# Side-chain swaps in a nanobody against a DUF2171 protein

The target is a DUF2171 domain-containing protein from Thermaceae.

Target sequence: MHWQTIDQYEDFQLGTEIVWLSSDGVLRGSISEMAQSPEGTVFWLSCAPFWVKPEAVRHAAAHWKASSFSQPPTHP

Starting nanobody, numbered sequentially along the chain: QVQLVESGGGLVQPGGSLRLSCVASGFTGTFKAANWFRQAPGKEREFVAGVRTETNFIYYADSVKGRFTVSRDDAKNTVYLQMNSLKPEDTGVYYCKRRGPRVWEYLWGQGTQVTVSS

Predicted complex (target, then binder):
């Protein structure tokens, strides 16, 4: 199997707003390209200089809701 | 034929600085990313720093953050790695990797040696 560009994978598509769960923290961006390689699907993100695996990517809307901070605790 | 040539490596004492260059020759397209990797003897090649060219987003490995800076000169088709506060663990061969326009297009340079030793 050769490399192939794709425009949809699961519920992601080109332009989808995402967060990348990088080793250096959570980075927000969008999907610029998607491709399938012999080793699996990869995303080209606006916030990364290399291909990122879908497992490290979340929809920005879903991440925002799940990672929204509550008010700080009222005690030390 | 497209070729990446790294330069600027050398021997330097701990705490010193070096500036690496990666010049692309024969390249007629636009590249989408330019990255630096390094490989110490007996270790796997590891990502150091890179730039996503269309967004100017720059990403650093934790081990070099705050000490290394990526920059570029598009007119010269050159990407730079400014390395400050060098440590012995920064020793290795530094490689430039660039992504071309198509998903299968990657270019590697031949590398430049950096040795940090007292």
């Amino acid at each position: 199997m050769h490399w192939q560009t794709i425009d949809q994978y699961e519920d992601f598509q080109l332009g989808t707003e995402i967060v990348w769960l990088s080793s250096d923290g959570v980075l927000r961006g969008s999907i610029s390209e998607m491709a399938q390689s012999p080793e699996g699907t990869v995303f080209w993100l606006s916030c990364a200089p290399f291909w990122v695996k879908p497992e490290a990517v979340r929809h920005a809307a879903a991440h925002w809701k799940a990672s929204s901070f509550s008010q700080p605790p009222t005690h030390p | 034929q497209v070729q990446l040539v790294e330069s600027g490596g050398g021997l330097v004492q701990p705490g010193g600085s070096l500036r690496l260059s990666c010049v692309a020759s024969g390249f007629t397209g636009t590249f989408k990313a330019a990255n630096w990797f390094r490989q110490a003897p007996g270790k796997e090649r590891e990502f150091v720093a890179g730039v996503r060219t269309e967004t100017n987003f720059i990403y650093y490995a934790d081990s070099v953050k705050g000490r290394f800076t990526v920059s570029r000169d598009d007119a010269k088709n050159t990407v730079y790695l400014q390395m400050n506060s060098l440590k012995p663990e920064d020793t290795g061969v530094y490689y430039c990797k660039r992504r071309g326009p198509r998903v299968w297009e990657y270019l590697w340079g031949q590398g430049t040696q950096v040795t940090v030793s007292s």

All structures and binding outcomes here are computed rather than measured.

## 1. N35K

Does N35K deserve priority when choosing binders to make? No, predicted binding falls sharply. In the starting design, Asn35 of CDR1 hydrogen-bonds to the backbone of target Pro49. With lysine there, the binder cannot be placed reliably. A long, charged side chain probably fits badly where a short amide meets the target's backbone.

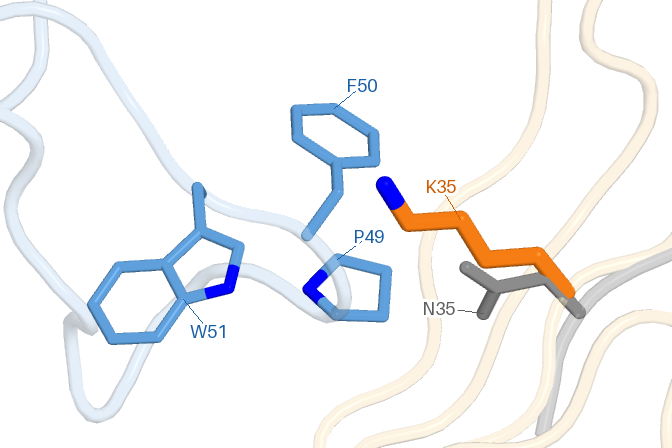
N35K is overlaid on the earlier pose near target Pro49, Phe50 and Trp51, with the old side chain gray, the new one orange and target residues blue. Dashes in these pictures mark polar contacts in a single prediction; the text follows the consensus of the predictions, so the two can differ.

## 2. R99D

Is the R99D variant a better binder than the working design? No, it is predicted to be poorer. Arg99 in CDR3 forms a salt bridge with target Glu33 and lies against target Trp44 and Trp51. Aspartate yields no dependable pose, plausibly because it brings negative charge toward Glu33 and offers the rings little nonpolar surface.

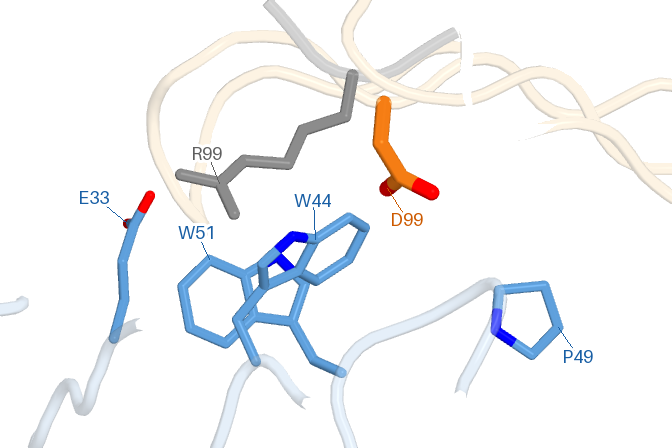
R99D is shown with target Glu33, Trp44 and Trp51.

## 3. R99L

Is binding preserved, improved or reduced after R99L? It is predicted to improve, and this variant becomes the working design. Leucine gives up the salt bridge to target Glu33 and the contact with Trp51, but still meets Trp44 and now reaches Phe50. This aromatic patch seems to value hydrophobic fit above the charge pair.

CDR2 adjusts too. Binder Arg52 trades a hydrogen bond to target Ser32 for one to the Ala48 backbone, binder Tyr59 gains one to target Ser22, and binder Thr55 lets go of target Ser46.

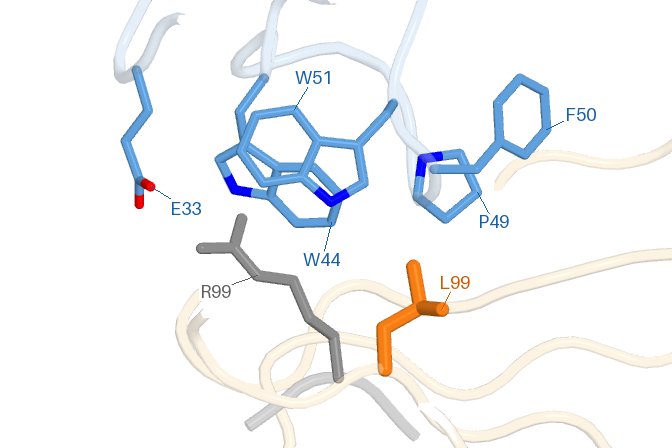
R99L is shown with target Glu33, Trp44, Phe50 and Trp51.

## 4. V103P

Is V103P an upgrade? Yes, a predicted upgrade, and it joins the working design. At this CDR3 position, proline touches target Trp3, Ala35 and Trp51, just as valine does. The differences lie elsewhere: binder Lys32, Arg102 and Trp104 pick up target Trp51, Trp3 and Met1, respectively, while binder Ala33 leaves target Trp44. Proline restricts the backbone, so it may hold the loop in a useful shape while remaining nonpolar.

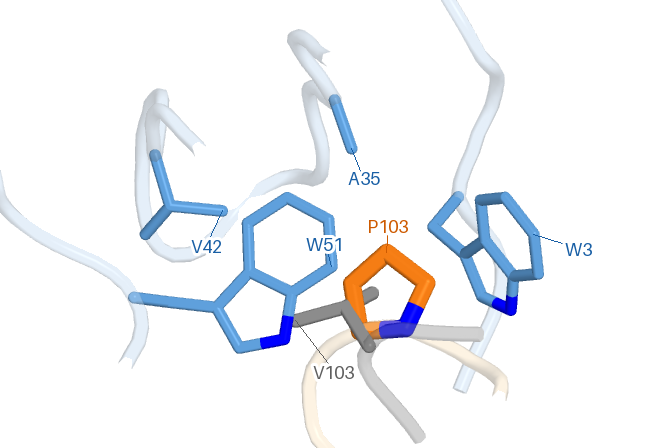
V103P appears beside target Trp3, Ala35, Val42 and Trp51.

## 5. R102M

Is R102M bad news for binding? Yes, predicted binding suffers. Arg102 in CDR3 rests on target Trp3, whereas methionine lies against Thr5. Binder Trp104 also loses target Ala35 and Gln36, and binder Lys32 loses target Trp51. New contacts, including binder Pro103 with target Val42, apparently do not compensate.

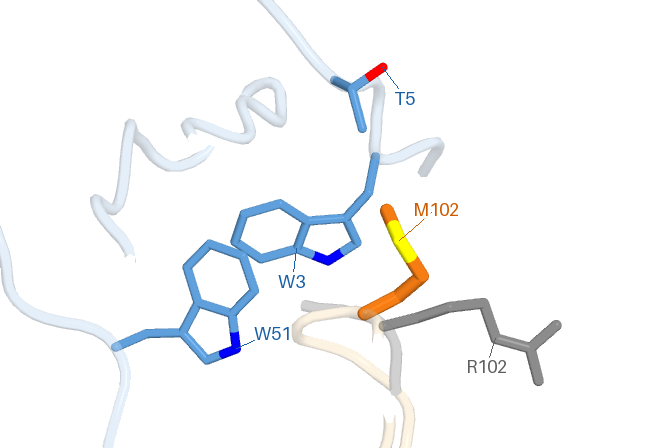
R102M appears beside target Trp3, Thr5 and Trp51.

## 6. R102Q

Should R102Q be a priority for making? No, computed binding falls. Glutamine gives up arginine's contact with target Trp3 and only grazes Thr5 and Trp51. Binder Lys32 and Trp104 lose the same partners as with methionine, which suggests that polarity alone cannot replace arginine in this loop.

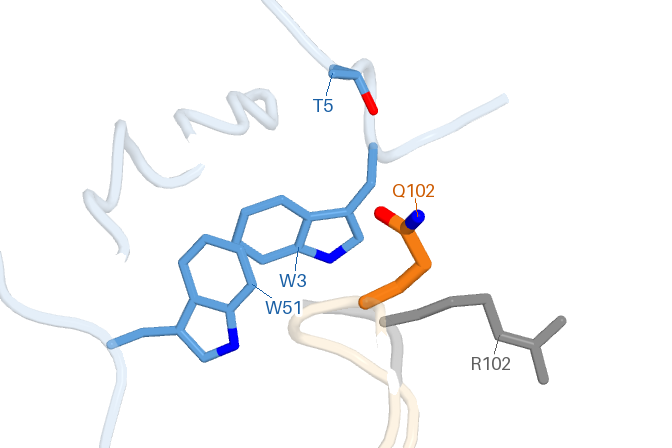
R102Q is drawn with target Trp3, Thr5 and Trp51.

## 7. G50V

Does the G50V variant bind better than the working design? No, it is predicted to be a far poorer binder. Gly50 in CDR2 only brushes target Pro49, yet valine leaves the complex without a trustworthy pose. There may be no room for a branched side chain, or the binder's backbone may need glycine's flexibility.

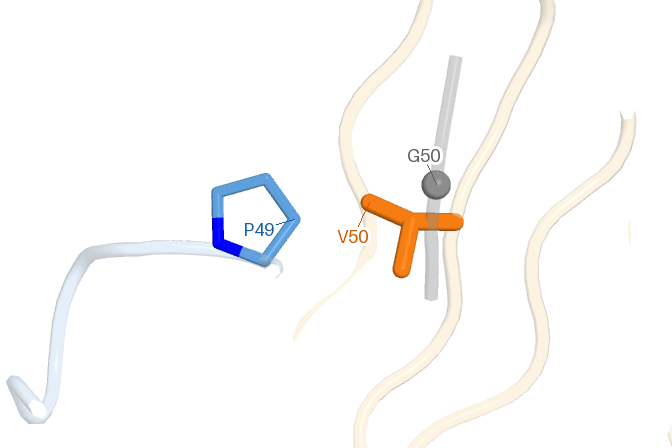
G50V is drawn next to target Pro49.

## 8. P103E

Does P103E preserve, improve or reduce binding? It greatly reduces predicted binding. Binder Pro103 nestles among target Trp3, Ala35 and Trp51, and no convincing arrangement emerges with glutamate. The likely costs are burying a charge in a nonpolar patch and losing proline's restraint on the loop.

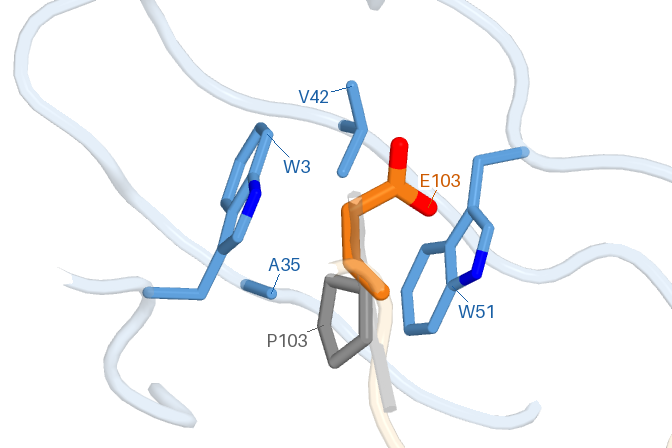
P103E is shown with target Trp3, Ala35, Val42 and Trp51.

## 9. V51R

Is V51R an upgrade? No, the prediction is more of a sidegrade, so the working design keeps valine. Either residue at this CDR2 position makes only glancing contact with target Pro49, and a new contact between binder Phe57 and target Ala48 brings no clear benefit. The side chain probably points away from the interface, which would explain why so different a residue is tolerated.

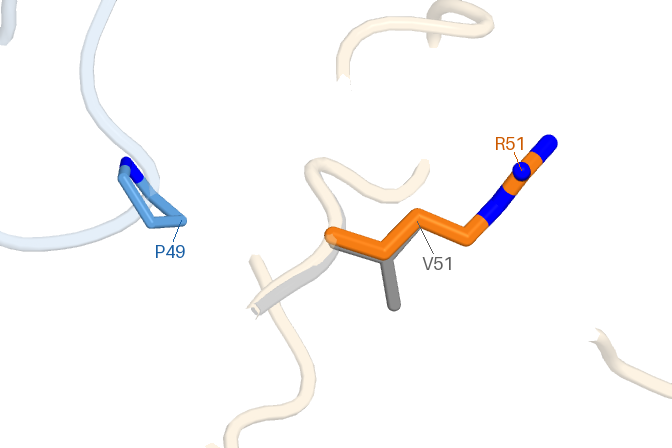
V51R is shown next to target Pro49.

## 10. R52Y

Does R52Y spell trouble for binding? Yes, modelled binding suffers badly. Arg52 in CDR2 lies along target Trp44, Ser46, Ala48 and Pro49, and hydrogen-bonds to the backbone at Leu45 and Ala48. The tyrosine variant has no reliable placement. Its broad, rigid ring may be unable to fit against this loop and supply those bonds.

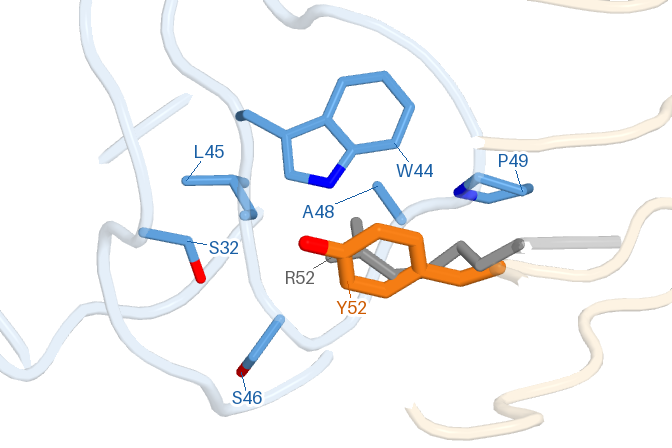
R52Y appears with target Trp44, Leu45, Ser46, Ala48 and Pro49.

## 11. L99Y

Is L99Y worth prioritizing? No, expected binding drops steeply. Binder Leu99 contacts target Trp44 and Phe50, while tyrosine contacts Phe50 and Trp51. Binder Lys32 also loses target Trp51, although binder Ala33 regains target Trp44. These modest shifts do not account for so large a drop, but tyrosine may be too bulky or its hydroxyl poorly accommodated.

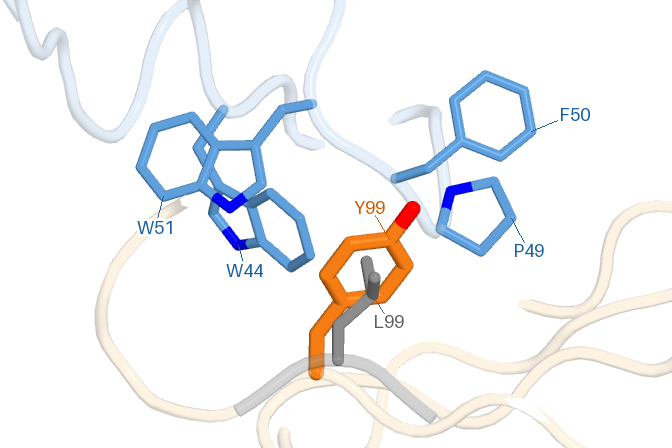
L99Y appears with target Trp44, Pro49, Phe50 and Trp51.

## 12. R102Y

Would R102Y make a better binder than the working design? No, a poorer one is predicted. Tyrosine settles on target Thr5 instead of Trp3, and binder Trp104 loses target Ala35, Gln36 and Ser37. As with methionine and glutamine, binder Pro103 gains target Val42 without rescuing the result. The shared pattern suggests that arginine helps position this stretch of CDR3.

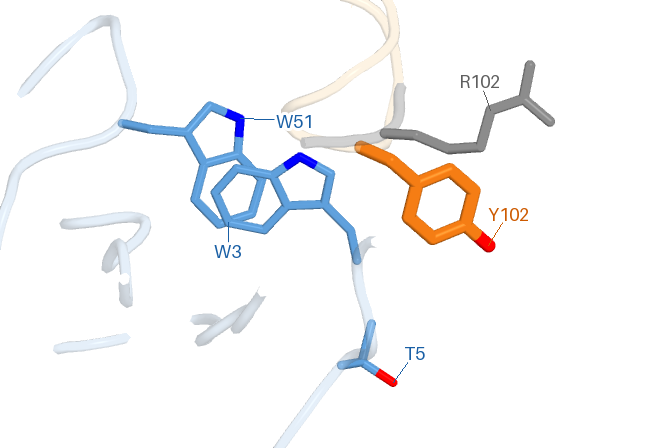
R102Y is drawn beside target Trp3, Thr5 and Trp51.

## 13. L99G

Is binding preserved, improved or reduced following L99G? It is heavily reduced in the prediction. Glycine removes the side chain that meets target Trp44 and Phe50, and the binder's position becomes uncertain. An empty space and a looser loop are both plausible causes. Taken with arginine, aspartate and tyrosine, this points to a medium-sized hydrophobic residue at binder position 99.

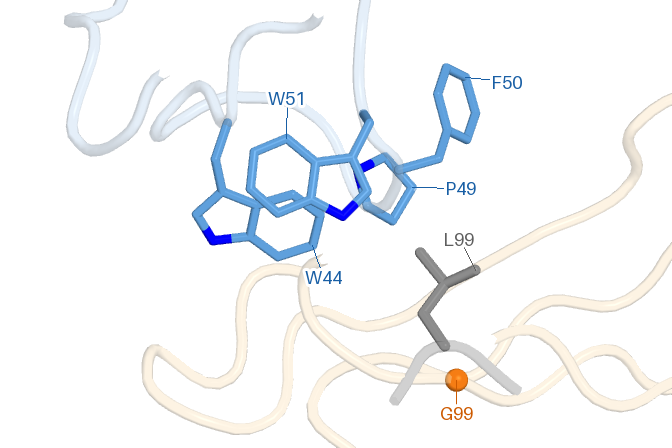
L99G is overlaid on the earlier pose near target Trp44, Pro49, Phe50 and Trp51.

## 14. R52N

Is R52N an upgrade? Yes, it is computed to be one, and it enters the working design. Asparagine sheds arginine's packing but keeps the hydrogen bonds to the backbone of target Leu45 and Ala48. Nearby, binder Glu54 gains a hydrogen bond to target Trp44, binder Ala33 touches that same ring again, and binder Thr55 recovers its bond to the target's Ser46 backbone.

A compact amide may let CDR2 settle closer, as tyrosine presumably cannot. The predicted gain comes even though binder Lys32, Arg102 and Trp104 lose target Trp51, Trp3 and Ala35, respectively, so those contacts do not appear essential in themselves.

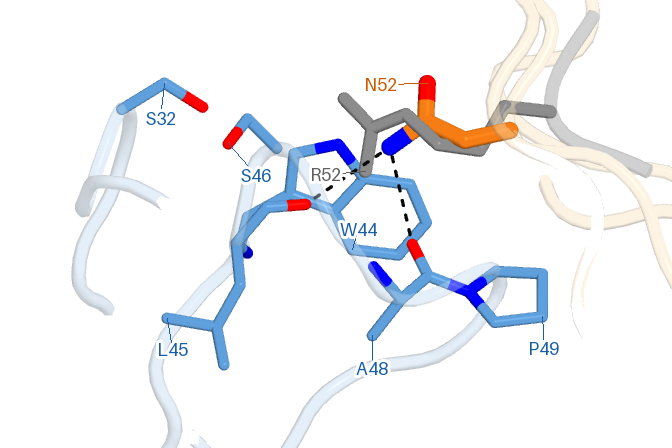
R52N is drawn with target Trp44, Leu45, Ser46, Ala48 and Pro49.

## 15. Y59D

Is Y59D bad news for binding? Yes, predicted binding suffers severely. Tyr59 in CDR2 spreads across target Trp20, Ser22, Asp24, Leu27, Pro49 and Phe50, with hydrogen bonds to Ser22 and Asp24. Aspartate retains only the Pro49 packing and sets a negative charge near target Asp24. Lost surface, lost hydrogen bonds and repulsion probably all contribute.

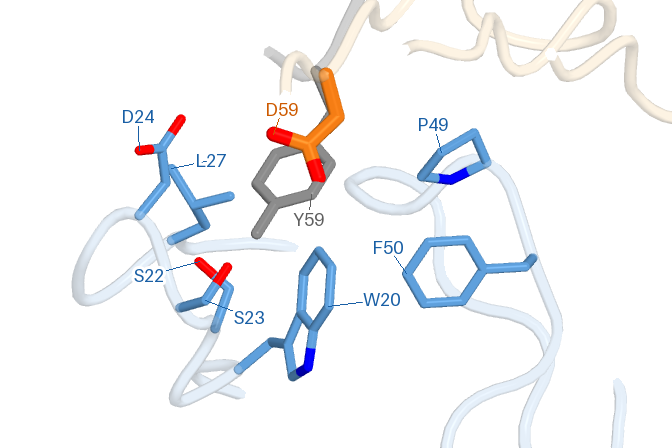
Y59D is shown with target Trp20, Ser22, Asp24, Leu27, Pro49 and Phe50.

## 16. Y106E

Should Y106E take priority among binders to make? There is no particular reason, as predicted binding is about the same, and the working design keeps tyrosine. Although Tyr106 in CDR3 contacts target Trp51 in the starting design, it has no consistent partner by this stage. Glutamate finds none either, which likely explains the neutral result.

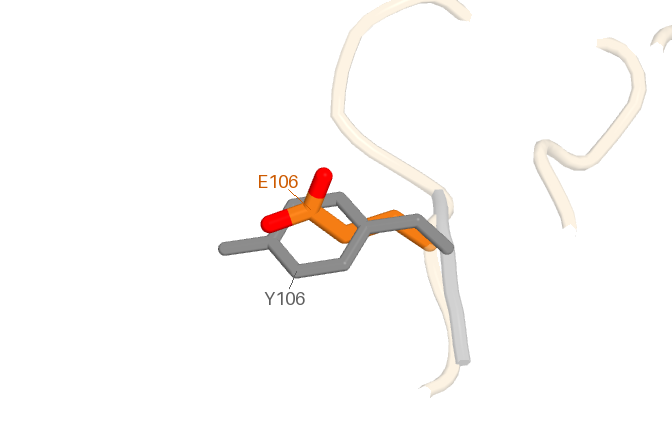
Y106E is shown with no target residue close enough to be drawn.

## The resulting design and what the target favors

The best design overall carries R52N/R99L/V103P. It is predicted to bind far better than the starting nanobody, with moderate confidence in the modelled interface.

Final sequence: QVQLVESGGGLVQPGGSLRLSCVASGFTGTFKAANWFRQAPGKEREFVAGVNTETNFIYYADSVKGRFTVSRDDAKNTVYLQMNSLKPEDTGVYYCKRLGPRPWEYLWGQGTQVTVSS

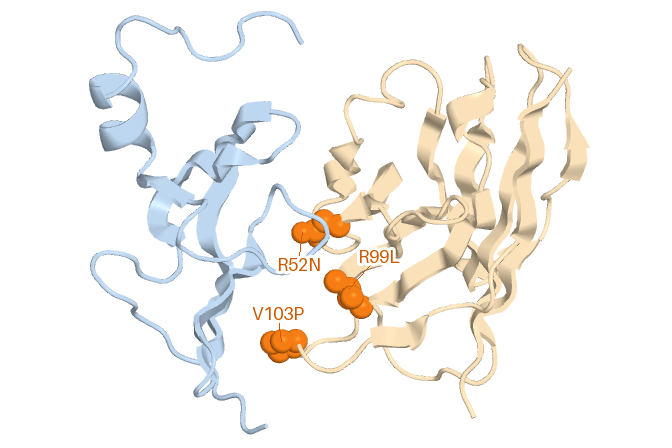
The whole final complex shows the target in pale blue, the binder in pale orange and the side chains changed by R52N/R99L/V103P as orange spheres.

The predictions favor a binder that covers the target's aromatic residues with well-fitted nonpolar side chains: Leu99 against target Trp44 and Phe50, and Pro103 among target Trp3, Ala35 and Trp51. Along the target backbone from Leu45 to Pro49, they favor compact hydrogen-bonding residues such as binder Asn35 and Asn52, with glycine kept at binder position 50. Binder Tyr59 supplies a broad ring and hydrogen bonds near target Ser22 and Asp24, and arginine is the best residue tried at binder position 102.

The predictions disfavor acidic side chains at binder positions 59, 99 and 103, added bulk at 35 and 50, tyrosine at 52 or 99, and removal of the side chain at 99. Binder positions 51 and 106, which have little contact with the target, each tolerate the charged residue tried but gain nothing from it.